# Side-chain replacements in an antibody Fv against Stage III sporulation protein D

A glutamate held by two antibody serines is the most distinctive residue of this largely helical site on Stage III sporulation protein D from Eubacteriales. All structures and binding outcomes described here come from computation, not measurement.

Target sequence: MNDYIEARVKEVAQYIIDTDATVREAAKKFGVGRNTIYLDITERLKEINPLMQAEISLILKSHKSEMHIRGGISTKSKFKGGQSL

Starting Fv: VH: EVQLLESGGGVVQPGGSLRLSCAASGFTDSFYAMNWVRQAPGRGLEWVSAISMSSIVIYYADSVKGRFTISRDNSKNTLYLQMNSLRAEDTAVYYCAKLLKKYILLLGENDDDYWGQGTLVTVSS VL: DIVMTQSPLSLPVTPGEPASISCRSSQSLVSRRGISKLDWYLQKPGQSPQLLIYLASYRYSGVPDRFSGSGSGTDFTLKISRVEAEDVGVYYCMQSLKYPYTFGQGTRLEIK

Computed backbone of the complex, before any changes:
Amino acid sequence: MNDYIEARVKEVAQYIIDTDATVREAAKKFGVGRNTIYLDITERLKEINPLMQAEISLILKSHKSEMHIRGGISTKSKFKGGQSL
Amino acid sequence: EVQLLESGGGVVQPGGSLRLSCAASGFTDSFYAMNWVRQAPGRGLEWVSAISMSSIVIYYADSVKGRFTISRDNSKNTLYLQMNSLRAEDTAVYYCAKLLKKYILLLGENDDDYWGQGTLVTVSS
Amino acid sequence: DIVMTQSPLSLPVTPGEPASISCRSSQSLVSRRGISKLDWYLQKPGQSPQLLIYLASYRYSGVPDRFSGSGSGTDFTLKISRVEAEDVGVYYCMQSLKYPYTFGQGTRLEIK
Repeated sequence: MNDYIEARVKEVAQYIIDTDATVREAAKKFGVGRNTIYLDITERLKEINPLMQAEISLILKSHKSEMHIRGGISTKSKFKGGQSL
Repeated sequence: EVQLLESGGGVVQPGGSLRLSCAASGFTDSFYAMNWVRQAPGRGLEWVSAISMSSIVIYYADSVKGRFTISRDNSKNTLYLQMNSLRAEDTAVYYCAKLLKKYILLLGENDDDYWGQGTLVTVSS
Repeated sequence: DIVMTQSPLSLPVTPGEPASISCRSSQSLVSRRGISKLDWYLQKPGQSPQLLIYLASYRYSGVPDRFSGSGSGTDFTLKISRVEAEDVGVYYCMQSLKYPYTFGQGTRLEIK
């Protein structure tokens, strides 16, 4: 993994930990796609700092729980296609 | 050993400008956010601004937004604070600081908290 | 902004006696992960601030065990079990839950 990608992965991860940001919010902040953010904070971060990735997983799990509360019980929300993470 | 050293403080008139620098040395981990914190004479601490390693994430206290600009040059390991339109209430000792990261502390992971010695800015007629 | 309120603002103590400093936040400091993002700093005379306690209750490296932190949510306490002369200075609580980070007004601990 090159130094540029590693630096971005760490910074995205730190931003999410600091702010409880969603993948969508992080993608907007960093000017990259949501798939890039997702890869950064899952597969790439696990190679760099598995403990930090474990923290991120808890935050992402928390966001899924809040989606159910805000949007009612259904996991079949009326989101437009291609934006589900 | 990590050292943070602020410079660039001095006396300026209201409406004037100053640029503060903070030279960092001795860090083994180059991936850290930096902060400016100030303290008016005889007063408490006030957080001023923070900047992420890549400079993509930047925050300011409301009291300085639009007047102060934080930046960093990682090739020189140096943090900057450009202060414009200075006011009497900006008079303070300005510290640069690397604050403790707490993202994995429940797992026993340790990190360090470092502060410089401060540089005095006096805004006076 | 989250307002941090300390009490007392001035705390004269006899050496060897306990001391207690209170910090209250205008909103909960508990993150979505259940962690209170409240830190305690000491600024000794003529020195830069130094970290004592982080995340409400963890002692920073090198801090004597006579210092302890407790509390959660909006109410926090720093305790010194037996005050020593080297403990003189101004104590600040700081929240790191949301930007802008904010400090309490400070508590000046003095030997009487």

Numbering is sequential along each chain. Binder residues carry VH or VL, and unprefixed residues belong to the target.

Initially, VH S52 and VH S54 hydrogen-bond to that glutamate, E11, while VH I56 and VH V57 rest against F30. VH F31 meets A7 and K10, CDR-H3 reaches Q14, L51 and M52, and VL R33 lies against E55.

## VL R32E

With VL R32E, predicted affinity is far lower. The original CDR-L1 arginine only grazes D20, and the candidate cannot be placed reliably. Repulsion between the new glutamate and D20 is a plausible cause.

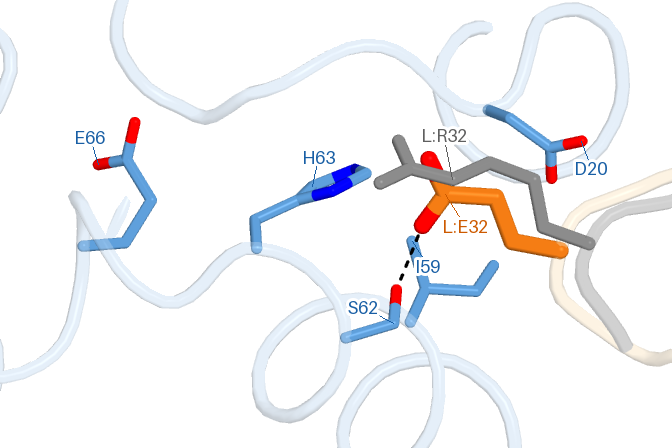
VL R32E near D20, I59 and S62, with the old side chain gray, the new one orange and target residues blue. Each close-up shows one of several predicted models, with close polar atoms joined by dashes; the discussion ignores those that don't recur across predictions.

## VH Y59L + VH L107M

VH Y59L + VH L107M ranks worse than the starting design. The tyrosine lightly touches Y15 and T19, and the CDR-H3 leucine packs against L51. No dependable pose emerges after their replacement, and neither change can be blamed alone.

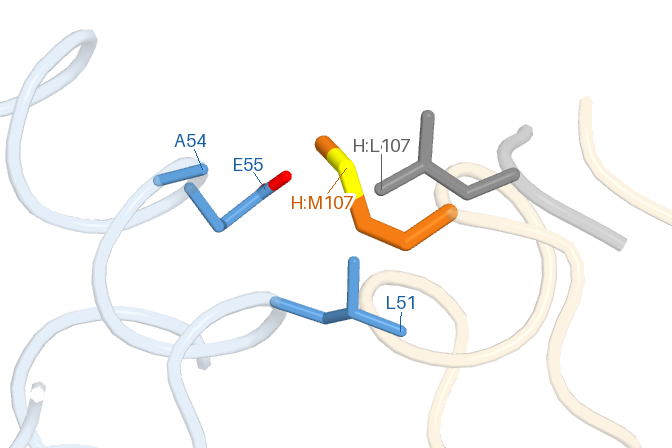
VH L107M beside L51, A54 and E55.

## VH M53W + VH I104P

The calculation strongly favors VH M53W + VH I104P, which becomes the running best. In CDR-H2, the methionine scarcely reaches E11, whereas tryptophan covers Y4 and A7 and bonds to E11 through its backbone. VH F31 exchanges K10 for D3. The broad indole probably suits this helical face, although the proline, which like its predecessor makes no lasting contact, may contribute by shaping CDR-H3.

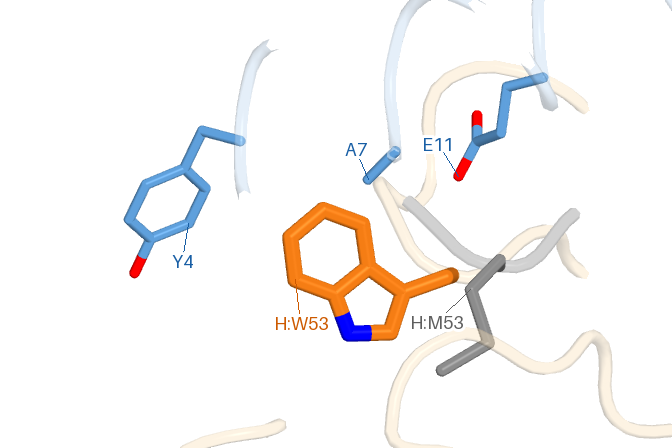
VH M53W with Y4, A7 and E11.

## VH Y59T

VH Y59T ranks far lower than the running best. Threonine loses the tyrosine's faint contact with Y15 and T19, and the binding pose moves. So little contact hardly explains the penalty; the ring may instead support the surrounding loops.

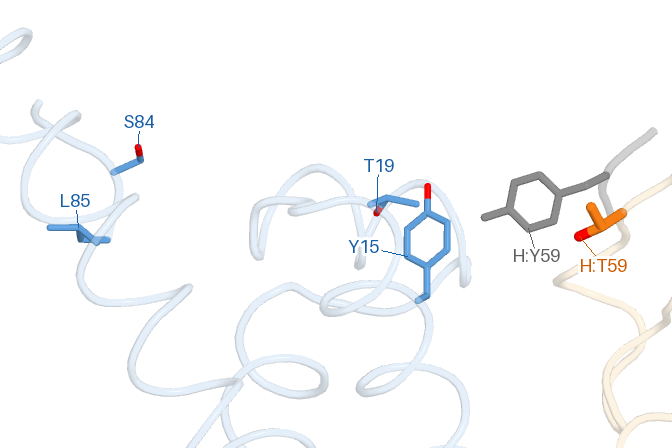
VH Y59T near Y15 and T19.

## VH V57I + VH K102A + VL S31N

Predicted affinity is higher for VH V57I + VH K102A + VL S31N, and all three are carried forward. Isoleucine, one carbon larger than valine, retains Y15 and F30 and adds E11 and K29. Alanine gives up the lysine's salt bridge to D18, while VL position 31 has no steady contact before or after.

VH W53 now packs against E11 and hydrogen-bonds to it and to the A7 backbone, as the backbone bonds from VH W53 and VH S54 to E11 disappear. Closer CDR-H2 packing may outweigh the lost salt bridge, but the contributions are not separated.

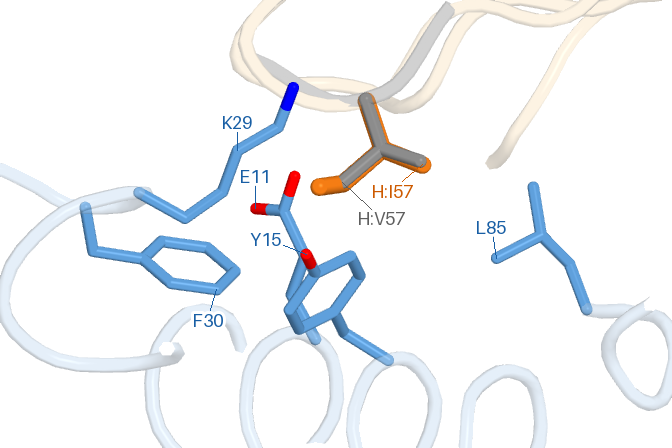
VH V57I among E11, Y15, K29 and F30.

## VH F31H

VH F31H is predicted to impair binding. The CDR-H1 phenylalanine spans D3, Y4 and A7, but histidine misses Y4. The pose changes, and VH W53 loses its side-chain hydrogen bonds and its packing against E11. The larger, less polar ring may help seat the tryptophan.

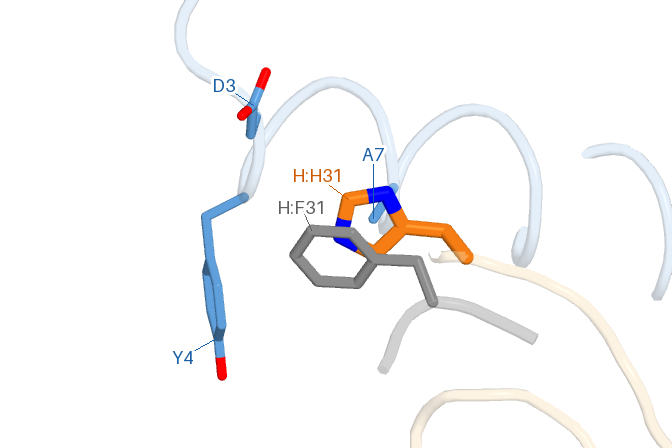
VH F31H against D3, Y4 and A7.

## VL R32D + VL Y101S

The candidate VL R32D + VL Y101S ranks lower. In the running best, VL R32 forms salt bridges with D20 and E55, bonds to the I17 backbone and lies against I59. Aspartate retains only contact with E55, bringing two negative charges together. That repulsion is a likely cause, though VL position 101, off the target in both forms, could act indirectly.

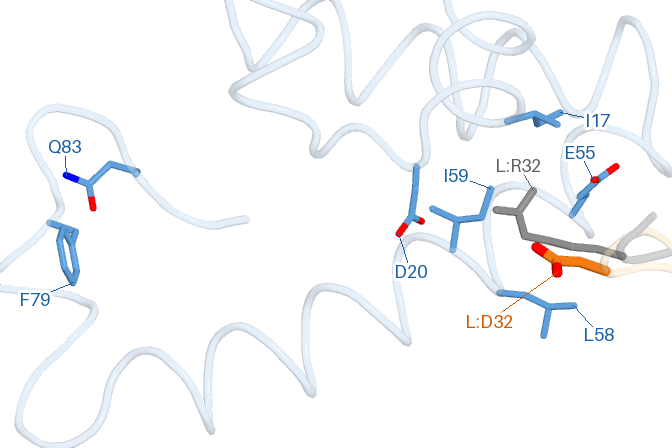
VL R32D with I17, D20, E55 and I59.

## VH S52I + VL R32I

VH S52I + VL R32I is disfavored by the calculation. VH I52 touches E11 and F30 but lacks the hydroxyl that bonds to E11. VL I32 contacts D20 and S62, with a backbone bond to D20, yet forfeits both salt bridges. The Fv also shifts. Nonpolar bulk appears to be a poor substitute for polar partners at these carboxylates.

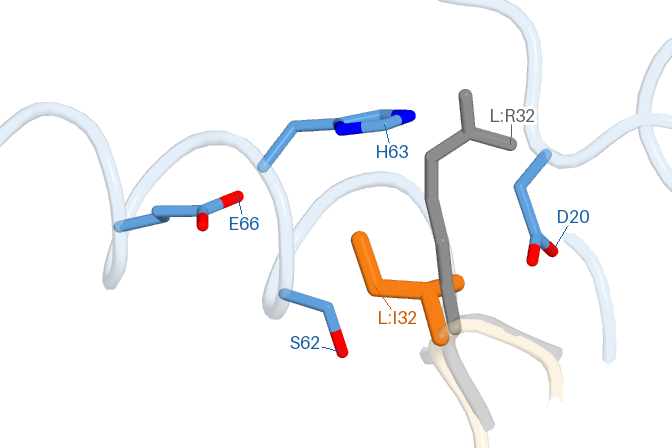
VL R32I near D20 and S62, with the old binder superimposed on the new pose.

## VH Y103T + VL L97I

Predicted affinity is lower with VH Y103T + VL L97I. The CDR-H3 tyrosine packs against I17 and M52 and hydrogen-bonds to E55, whereas threonine reaches only L51. VH W53 also loses its side-chain hydrogen bonds. Neither residue at VL position 97 engages the target, so threonine's short reach is the more evident explanation, though unproven.

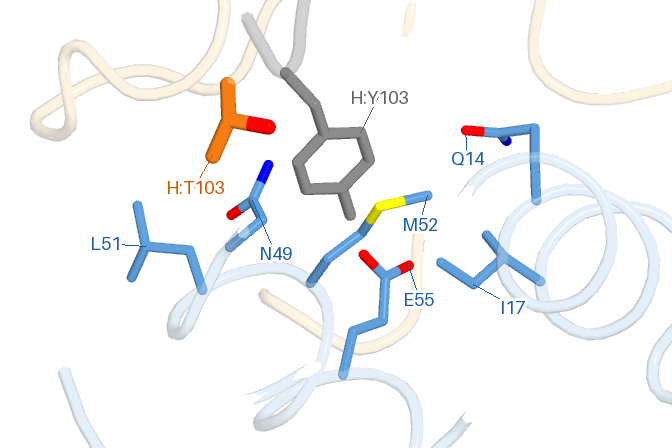
VH Y103T among I17, L51, M52 and E55.

## VL R33N

VL R33N ranks better and gives the new running best. Arginine rests against L51 and E55; asparagine keeps L51 and adds a hydrogen bond to its backbone. Nearby, VH Y103 gains N49, VL N31 gains E55 and VL R32 gains L58. The compact amide seems to permit a fit that compensates for VL R32 losing its bonds to I17 and D20, and for VH I57 leaving E11.

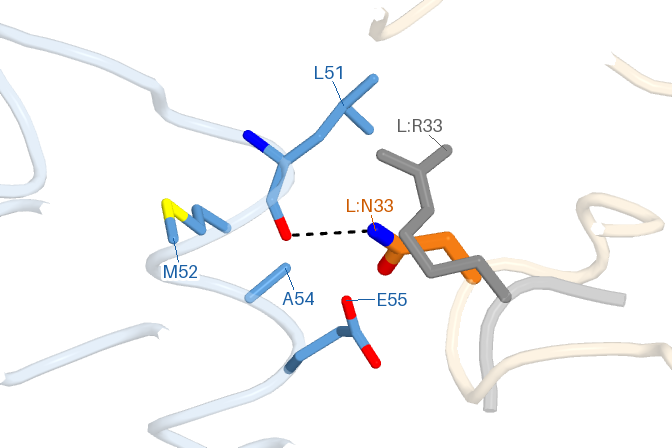
VL R33N beside L51, M52, A54 and E55.

## VH S54N + VH I57F + VH E109W

The combination VH S54N + VH I57F + VH E109W ranks far worse. It replaces a serine bonded to E11, an isoleucine against Y15, K29 and F30, and a glutamate near the like-charged E6. All three side chains grow, so crowding is possible, but the pose is too uncertain to show it.

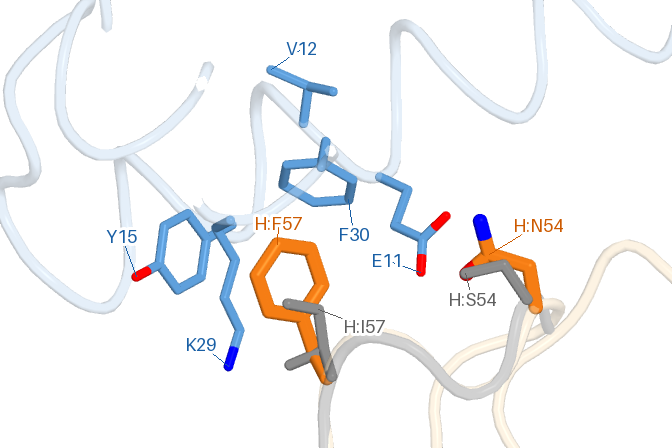
VH I57F + VH S54N near E11, Y15, K29 and F30, with the candidate overlaid on the earlier pose.

## VH W53F

VH W53F is predicted to impair binding severely. Tryptophan covers Y4, A7, R8 and E11, while phenylalanine packs only against A7 and bonds to E11 through its backbone. The pose moves, and VH F31 loses Y4. This single replacement suggests that aromaticity is insufficient without the indole's breadth or its NH donor.

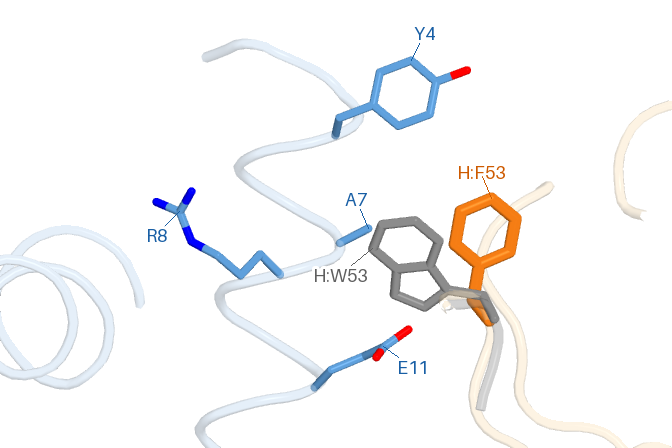
VH W53F with Y4, A7, R8 and E11.

## VH W53F + VL N31R

VH W53F + VL N31R ranks lower than the running best. Here phenylalanine keeps Y4, A7 and E11 but lacks the indole's hydrogen bonds. Where VL N31 simply touches E55, arginine forms salt bridges with D18 and E55 and bonds to the I17 backbone, while VL R32 switches its salt bridge from E55 to D20. The penalty is smaller than for VH W53F alone, suggesting partial compensation by the arginine.

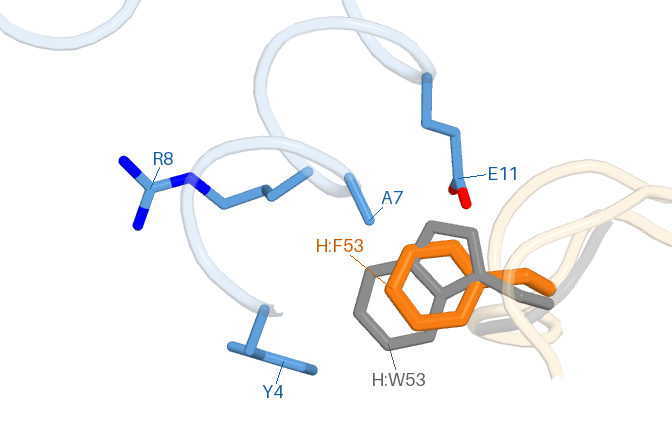
VH W53F in the paired candidate, beside Y4, A7, R8 and E11.

## VH W53M + VL N33R

Restoring two starting residues through VH W53M + VL N33R makes predicted affinity far lower. Methionine merely brushes E11, and arginine trades the L51 contacts for packing against E55. VH F31 moves from D3, Y4 and A7 to K10 and E11. Losses at both ends of the site probably contribute.

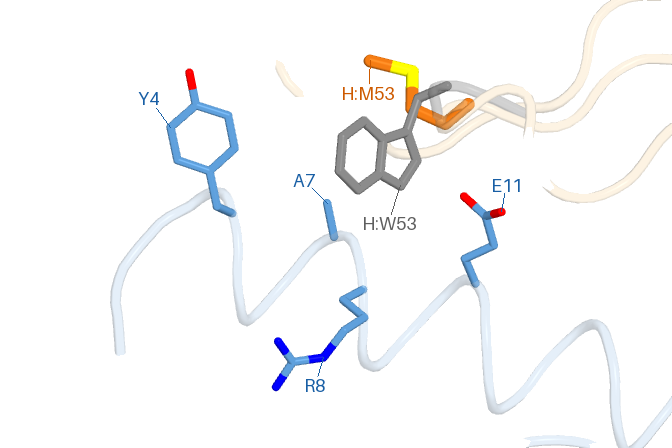
VH W53M near Y4, A7, R8 and E11.

## VH S54N + VH Y59H + VL Y99T

The calculation strongly disfavors VH S54N + VH Y59H + VL Y99T. Asparagine preserves the hydrogen bond to E11, but histidine loses the marginal contacts with Y15, D18 and T19, and threonine in CDR-L3 loses the packing against D18. VH W53 also releases the A7 backbone. Removing two tyrosines may undermine this patch, although a cost from asparagine cannot be excluded.

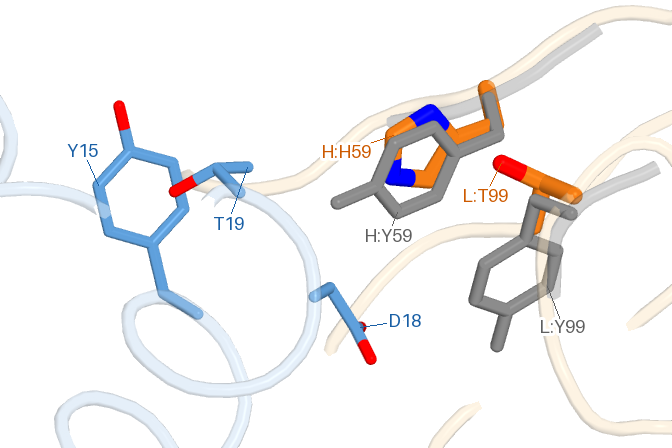
VH Y59H + VL Y99T with Y15, D18 and T19.

## VH E109T

VH E109T leaves predicted affinity essentially unchanged and is not retained. Threonine removes a negative charge near E6 and makes no stable contact of its own, which suggests that the original repulsion costs little.

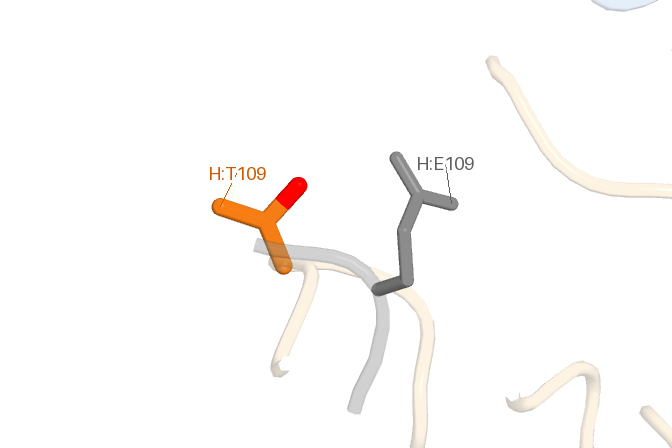
VH E109T, with the old binder superimposed on the new pose and no target residue near enough to draw.

## The final design and what the target wants

The best design overall is the one obtained with VL R33N, and it ranks far higher than the start. It carries VH M53W + VH V57I + VH K102A + VH I104P + VL S31N + VL R33N.

Final Fv: VH: EVQLLESGGGVVQPGGSLRLSCAASGFTDSFYAMNWVRQAPGRGLEWVSAISWSSIIIYYADSVKGRFTISRDNSKNTLYLQMNSLRAEDTAVYYCAKLLKAYPLLLGENDDDYWGQGTLVTVSS VL: DIVMTQSPLSLPVTPGEPASISCRSSQSLVNRNGISKLDWYLQKPGQSPQLLIYLASYRYSGVPDRFSGSGSGTDFTLKISRVEAEDVGVYYCMQSLKYPYTFGQGTRLEIK

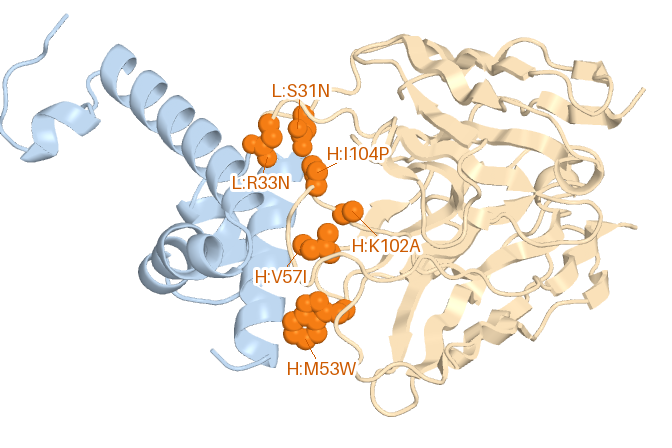
The final complex, with the target pale blue, the binder pale orange and the replaced side chains as orange spheres.

The predictions favor a CDR-H2 built around E11, with tryptophan at VH 53 and small hydrogen-bond donors at VH 52 and VH 54. Phenylalanine at VH 31 extends the packing over D3, Y4 and A7, while isoleucines at VH 56 and VH 57 together cover Y15, K29 and F30. Around L51 and E55, they favor tyrosine at VH 103, a positive arginine at VL 32 and a short amide at VL 33.

Disfavored candidates put acids at VL 32, shrink the aromatic residues at VH 31, VH 53 or VH 103, or enlarge the serines beside E11, although several of these changes occur only in combination. Every candidate that replaces VH Y59 also ranks lower, so the predictions favor keeping this tyrosine despite its slight contact with the target.